# Tuning a nanobody against a DUF6875 protein

A glutamine on a helix stands out at this site, offering hydrogen bonds right beside a hydrophobic patch. It belongs to the target, a DUF6875 domain-containing protein from Croceicoccus, and the binder is a nanobody.

Target sequence: MTIQSRIPIKPAAISPFRTVREIVESDDQGKAHDALSRMACFVSRHLTSKHPDLGRPGPICPFARQGSASGGIRFADCSAGRGEEAQIGEIMARVRSDFLAWGEGSGIPHVLRAYVVTFSALEGAEDAAMIERVQKQLKPDYVESGLMIGQFFPGCEEGGIRNPGFRPLNAPVISLAVRYMTLPDAPFMLGDPRFRAAFIAHHGPDGERELAQLQNSRREEAG

Starting nanobody: QVQLVESGGGLVQAGGSLRLSCAASGFSVSNFDMGWYRQAPGKQRELVAAIYMTGGTEYGDSVKGRFTISRGNAKNTVYLQMNSLSVEDTAVYYCARGNYEFLFFGISDDITYWGQGTQVTVSS

Predicted starting complex, target first:
Amino acid sequence: MTIQSRIPIKPAAISPFRTVREIVESDDQGKAHDALSRMACFVSRHLTSKHPDLGRPGPICPFARQGSASGGIRFADCSAGRGEEAQIGEIMARVRSDFLAWGEGSGIPHVLRAYVVTFSALEGAEDAAMIERVQKQLKPDYVESGLMIGQFFPGCEEGGIRNPGFRPLNAPVISLAVRYMTLPDAPFMLGDPRFRAAFIAHHGPDGERELAQLQNSRREEAG
Amino acid sequence: QVQLVESGGGLVQAGGSLRLSCAASGFSVSNFDMGWYRQAPGKQRELVAAIYMTGGTEYGDSVKGRFTISRGNAKNTVYLQMNSLSVEDTAVYYCARGNYEFLFFGISDDITYWGQGTQVTVSS
Repeated sequence: MTIQSRIPIKPAAISPFRTVREIVESDDQGKAHDALSRMACFVSRHLTSKHPDLGRPGPICPFARQGSASGGIRFADCSAGRGEEAQIGEIMARVRSDFLAWGEGSGIPHVLRAYVVTFSALEGAEDAAMIERVQKQLKPDYVESGLMIGQFFPGCEEGGIRNPGFRPLNAPVISLAVRYMTLPDAPFMLGDPRFRAAFIAHHGPDGERELAQLQNSRREEAG
Repeated sequence: QVQLVESGGGLVQAGGSLRLSCAASGFSVSNFDMGWYRQAPGKQRELVAAIYMTGGTEYGDSVKGRFTISRGNAKNTVYLQMNSLSVEDTAVYYCARGNYEFLFFGISDDITYWGQGTQVTVSS
């Protein structure tokens, strides 16, 4: 077979976005459904629980409790495989547009809305590293749109804010997650002028104030 | 500058009630997670109550059912209503602006803002 025979026979696709309830109540089977089920369970049960290593009161993700209960957290599976970074980028650009087009008719506040995209064809450290690269490449466009994009994967070692030994992003399926940017995101914006500019554009004087307070703290420590 | 100023502490008889206030400046209390902590002499600081940006609340086990956290967004103030007080509730109470782990990003900030504290003393 030629080198072209490694090109996928069918194009990568993304499933419809569904709530935790819709996934749990589905009779679907297969790798995509298994990935969606595991990730929906992780978000709705693990992230809504307390954890002794969290370093603060309450559940691992307070958003996850209300977001799952309201139907604001929705899941889809992307069929893209190893080496299909460009297709993932195109799909996630459409995901960004679809998320922003989410109408107010649902009655779900913006702060409770999230998309979780699972990658059921991906597994292991190399595929996780590929998704990390894709996330970094996508982040500027997401932040410009007033959104955050992050990743979850098995064995993710990114530490918790208050306990660096806690691994809040260690999840059962390689995934990307999307939500609206909030004022508490200011620390994530400081390292990039583009992110600071977008943060101020979307949050106005409140965003500028938060960034200034963090920058002043850094100057006082350095002086 | 972020500042948190507690008030409403004092001496109260067991079984009584107090309402603590935390006036915030430099940010809006509705946009962040807020909490009350307490520290009794010789003990570590512990969670009393939290109210999240999303509106959800959380309570320490020893105060659940007796204490209520709330916020007055117009006054930019967080409250702790404390009912059925006992000697074991004697402590300095601190208001805090905290961070939370959001679905795919925790709030990566080593800075937790604390007030100076207000003393609550419950006499038998």

All structures and binding effects here are computed estimates, which only experiments could confirm. Residues are numbered sequentially along each chain, not by an antibody scheme. Each mutant is made from the baseline, the best design so far, and compared with it.

## p.Gly98Ile + p.Glu101Ala

What happens when the binder's CDR3 loop gains an isoleucine and trades a glutamate for alanine? The pair is predicted to be helpful, and it becomes the baseline.

Binder Gly98 only grazes target Arg162, while Glu101 brushes several target residues, including Leu54, Ile60 and Ile161. Neither replacement makes a steady contact. Removing a charge from largely nonpolar surroundings may help, as may stiffening the loop, but the two effects cannot be separated.

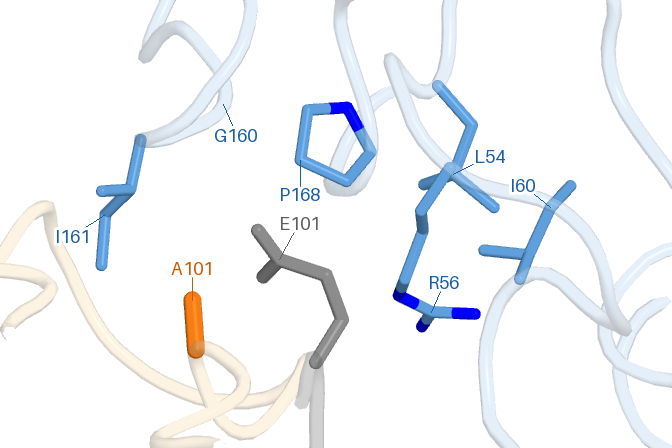
The p.Glu101Ala change, old side chain in gray and new in orange, with target residues including Arg56, Ile60 and Ile161 in blue. Each close-up shows one of several predicted models, with close polar atoms joined by dashes; a bond that most other predictions lack is treated as absent in the text.

## p.Gly26Tyr + p.Phe102Glu

How does the binder fare with tyrosine in CDR1 and an acid replacing a CDR3 ring? The changes are predicted to be harmless but bring no gain, so the baseline stays.

Binder Phe102 rests against target Phe63 and Arg179, contacts that glutamate gives up. Tyr26 only skims target Arg209, while binder Val2 gains packing against target Gln213, which may offset the loss.

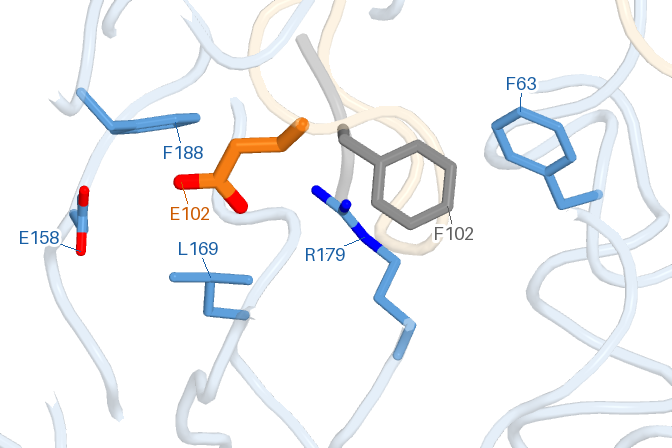
The p.Phe102Glu change, with target Phe63, Arg179 and Phe188.

## p.Asn99Lys + p.Tyr113Ser

What if CDR3 takes on a lysine and swaps a tyrosine for serine? This mutant is predicted to be very harmful and is dropped.

Binder Asn99 lightly touches target Pro184 and Pro187, whereas lysine lies against target Ile161. Serine loses the tyrosine's faint contacts with target Gln213 and Ser217. A charge beside a hydrophobic residue could be costly, but the contacts do not explain so large a setback.

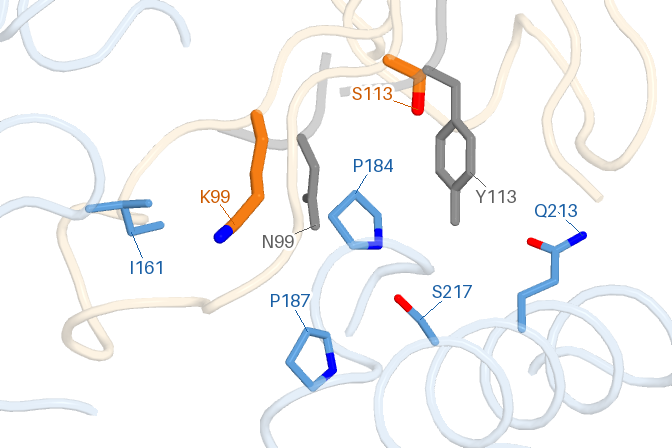
The p.Asn99Lys + p.Tyr113Ser changes, with target Ile161, Pro184, Pro187, Gln213 and Ser217.

## p.Gly26Leu + p.Tyr100Phe

Does it matter if CDR1 gains a leucine and a CDR3 ring sheds its hydroxyl? Together they are predicted to be helpful, and both are carried forward.

Like the glycine before it, binder Leu26 brushes target Arg209 and Gln213. Phe100 keeps the ring against target Arg56, a pairing that suits arginine's flat, charged end. Binder Phe102 also reaches target Val111, so the loop may be settling more snugly.

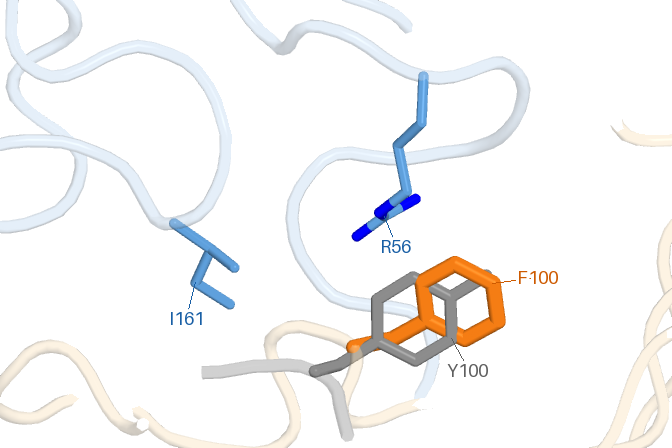
The p.Tyr100Phe change, with target Arg56 and Ile161.

## p.Phe32Tyr + p.Tyr113Asn

What comes of adding a hydroxyl in CDR1 and putting asparagine late in CDR3? The predicted effect is neutral, and neither change is kept.

Binder Tyr32 preserves the packing against target Leu183, Pro184 and Glu210 and adds a hydrogen bond to that glutamate. Asn113 has no lasting contact. Elsewhere, binder Thr54 loses its backbone hydrogen bond to target Gln66, and binder Asp110 its salt bridge to target Arg162, so gains and losses may cancel.

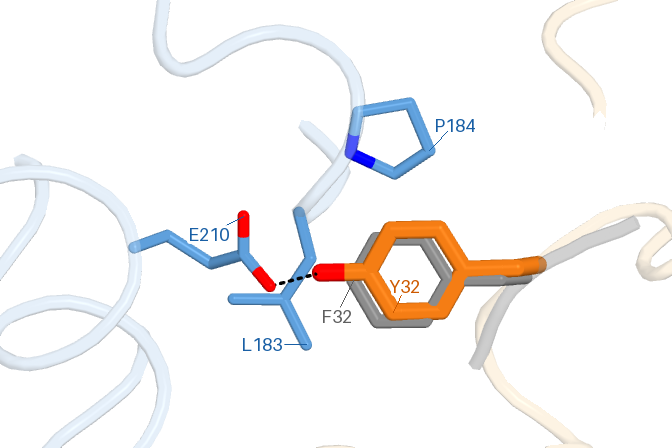
The p.Phe32Tyr change, with target Leu183, Pro184 and Glu210.

## p.Phe100Tyr + p.Ile107Val

What if tyrosine returns to position 100 while position 107 shrinks to valine? The combination is predicted to be harmful, leaving the baseline in place.

Binder Tyr100 adds contact with target Pro62, but binder Phe102 leaves target Val111. Valine keeps target Gly160 while losing target Gly159 and Pro168. Either the hydroxyl or the reduced packing could be responsible.

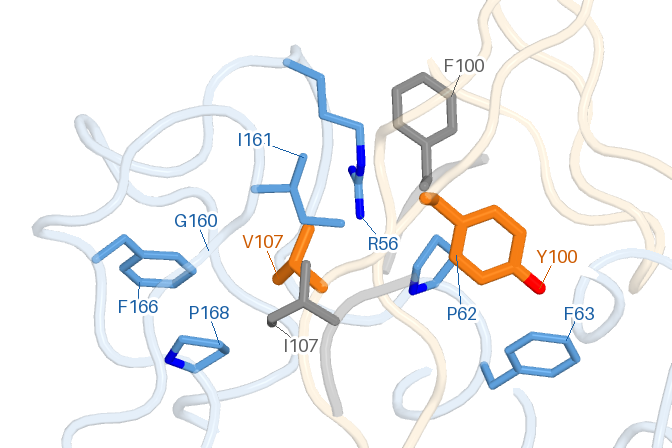
The p.Phe100Tyr + p.Ile107Val changes, with target Arg56, Pro62, Gly160 and Pro168.

## p.Ala101Gly + p.Ile107Phe

How does CDR3 respond to losing a methyl group and gaining a ring? This mutant is predicted to be harmless, though no improvement, and is set aside.

Binder Phe107 keeps target Pro168 and exchanges the two target glycines for Ile60 and Cys61. Gly101 retains only a glancing contact with target Pro62, and binder Thr54 loses its backbone bond to target Gln66. Any benefit from the ring may be masked.

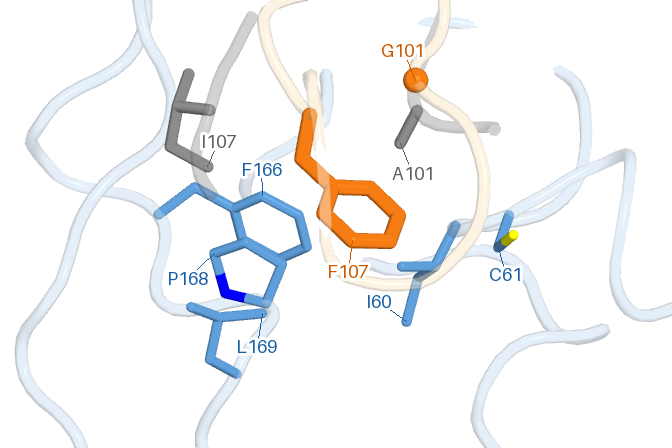
The p.Ala101Gly + p.Ile107Phe changes, the old binder overlaid on the new pose, with target Ile60, Cys61, Phe166 and Pro168.

## p.Phe100Tyr + p.Asp110Pro

And if tyrosine at 100 comes with proline at 110? These changes are predicted to be harmful and are discarded.

Proline cannot replace the salt bridge from binder Asp110 to target Arg162. The binder also shifts, losing a salt bridge to target Lys50 and packing against target Val111 and Pro168. Both returns to tyrosine fare poorly, though neither tests it alone.

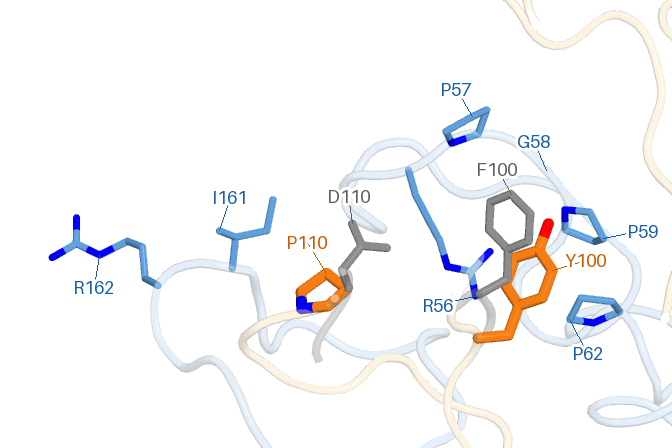
The p.Phe100Tyr + p.Asp110Pro changes, with target Arg56, Pro62, Ile161 and Arg162.

## p.Thr54Ser + p.Asp110Pro

What does the same proline do alongside a serine in CDR2? The result is again predicted to be harmful, so the baseline holds.

Binder Ser54 still hydrogen-bonds to target Gln66, but loses the backbone bond and trades target Val111 and Leu112 for Phe63. Pro110 meets target Ile161 instead of bridging to Arg162. Appearing in two setbacks makes proline a suspect, through either lost charge or backbone restraint.

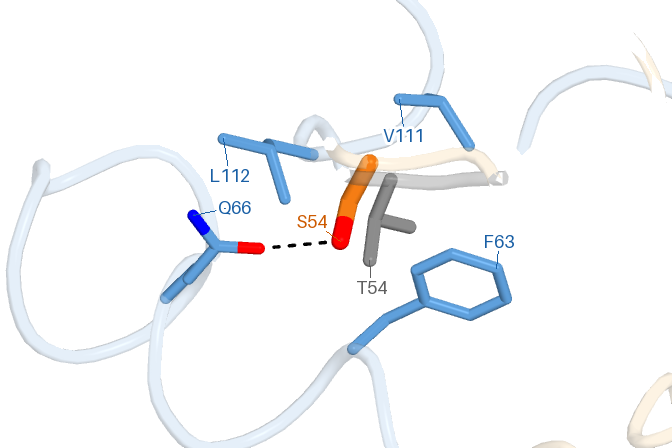
The p.Thr54Ser change, with target Phe63, Gln66, Val111 and Leu112.

## p.Thr54Gly + p.Ser108Gly

What follows from removing two small polar side chains? Their removal is predicted to be harmless, without earning a place in the baseline.

Binder Gly54 merely skims target Gln66, Val111 and Leu112, but binder Tyr52 now leans on that glutamine, perhaps compensating. Ser108 has only a faint contact with target Ile161 to lose. This tolerance at 54 points further toward proline as the previous mutant's problem.

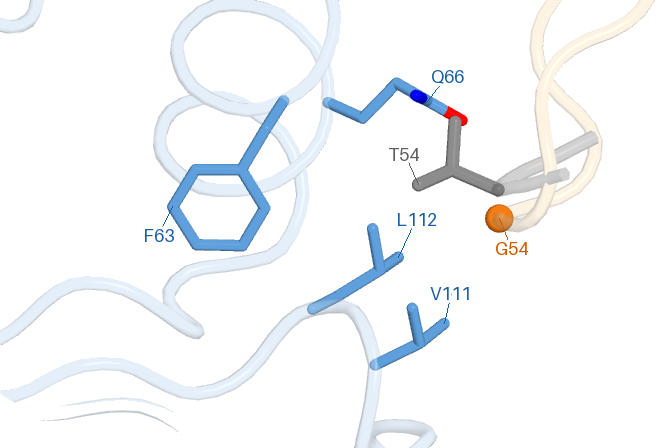
The p.Thr54Gly change, with target Phe63, Gln66, Val111 and Leu112.

## p.Ala101Gly + p.Ile107Gly

How do two new glycines affect CDR3? They are predicted to be neutral, and the baseline is unchanged.

Neither glycine holds a contact, so position 107 gives up target Gly159, Gly160 and Pro168. The contacts do not explain why this is tolerated. It does suggest that tyrosine, more than valine, burdens p.Phe100Tyr + p.Ile107Val.

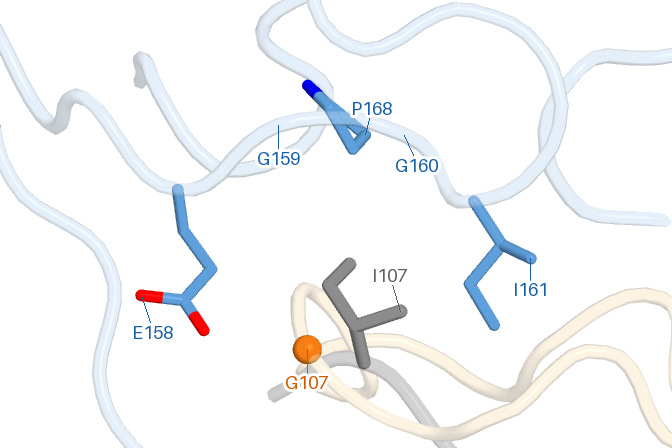
The p.Ile107Gly change, with target Gly159, Gly160 and Pro168.

## p.Asn31Val + p.Gly56His

What about valine in CDR1 with histidine in CDR2? The pair is predicted to be severely harmful and goes no further.

Binder position 31 touches target Leu183 either way. His56 presses against target Gln66 and hydrogen-bonds to it, but the backbone bonds from binder positions 54 and 56 to that glutamine disappear. Histidine may crowd a turn that suits glycine, although valine cannot be cleared.

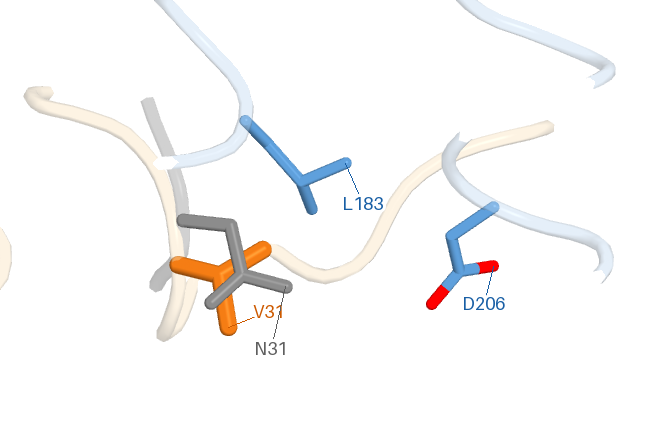
The p.Asn31Val change, with target Leu183 and Asp206.

## p.Thr54Val + p.Leu103Asp

What if CDR2 loses a hydroxyl while CDR3 gains an acid? Predicted to be harmless but no better, this mutant is not retained.

Binder Val54 replaces hydrogen bonding with packing against target Pro62, Phe63, Gln66 and Leu112. Position 103 makes only light contact before and after. Binder Phe102 moves from target Phe63, Val111 and Arg179 to target Leu47, Ile60 and Cys61, suggesting that the site offers alternative hydrophobic resting places.

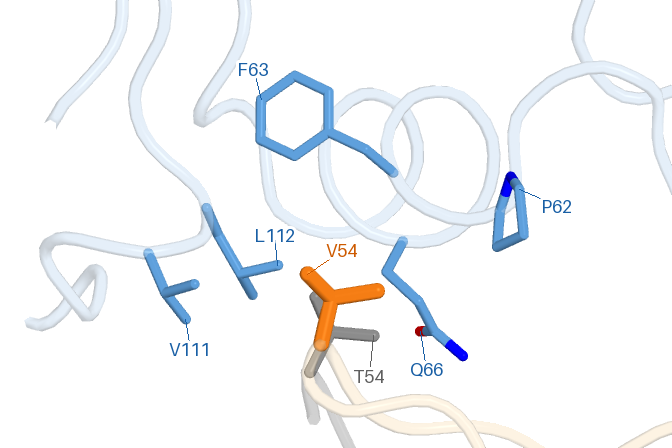
The p.Thr54Val change, with target Pro62, Phe63, Gln66 and Leu112.

## p.Glu58Asp + p.Ile107Phe

How does phenylalanine at 107 fare with a shorter acid in CDR2? This pairing is predicted to be helpful, and both changes join the baseline.

Binder Asp58 preserves the contact with target Gly58 and the salt bridge to target Arg65. Phe107 nestles against target Ile60, Phe166 and Pro168, a nonpolar cluster well suited to a ring. Since the same change brings no gain alongside p.Ala101Gly, its value may depend on context, or the aspartate may supply the benefit.

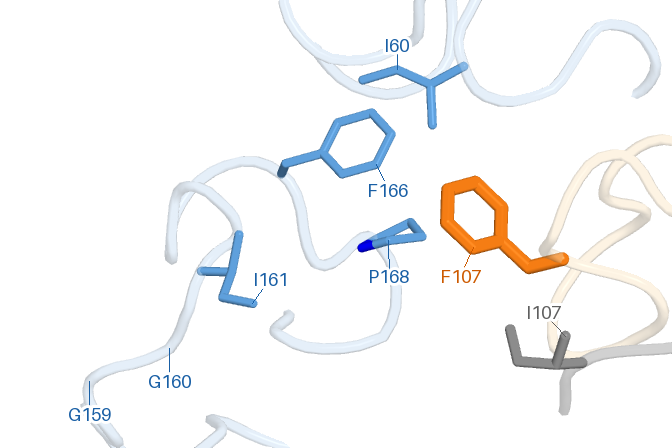
The p.Ile107Phe change, with target Ile60, Phe166 and Pro168.

## The resulting design

The best design carries p.Gly26Leu + p.Glu58Asp + p.Gly98Ile + p.Tyr100Phe + p.Glu101Ala + p.Ile107Phe. It is predicted to be far better than the start, with a confidently modelled interface.

Final sequence: QVQLVESGGGLVQAGGSLRLSCAASLFSVSNFDMGWYRQAPGKQRELVAAIYMTGGTDYGDSVKGRFTISRGNAKNTVYLQMNSLSVEDTAVYYCARINFAFLFFGFSDDITYWGQGTQVTVSS

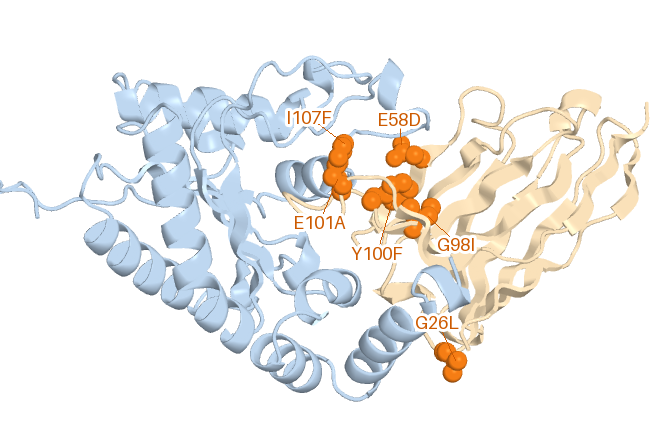
The final complex, target in pale blue and binder in pale orange, with side chains that differ from the start as orange spheres.

## What this target wants

The predictions favor an aromatic CDR3. Binder Phe100 covers target Arg56 and Pro62, and Phe107 fits the cluster around target Phe166. Binder Phe104 and Phe105, never varied, lie on the target's strands near Phe152 and Met148. Isoleucine at 98 and alanine at 101 are favored as a pair.

Around this core, the models favor a ring at binder position 32 against target Leu183 and Pro184, an acid at 58 facing target Arg65, and a small residue at 54 near target Gln66. Binder positions 102, 103 and 108 appear tolerant.

The predictions argue against tyrosine at binder position 100 and proline at 110, though neither is tested alone, and most strongly against p.Asn99Lys + p.Tyr113Ser and p.Asn31Val + p.Gly56His.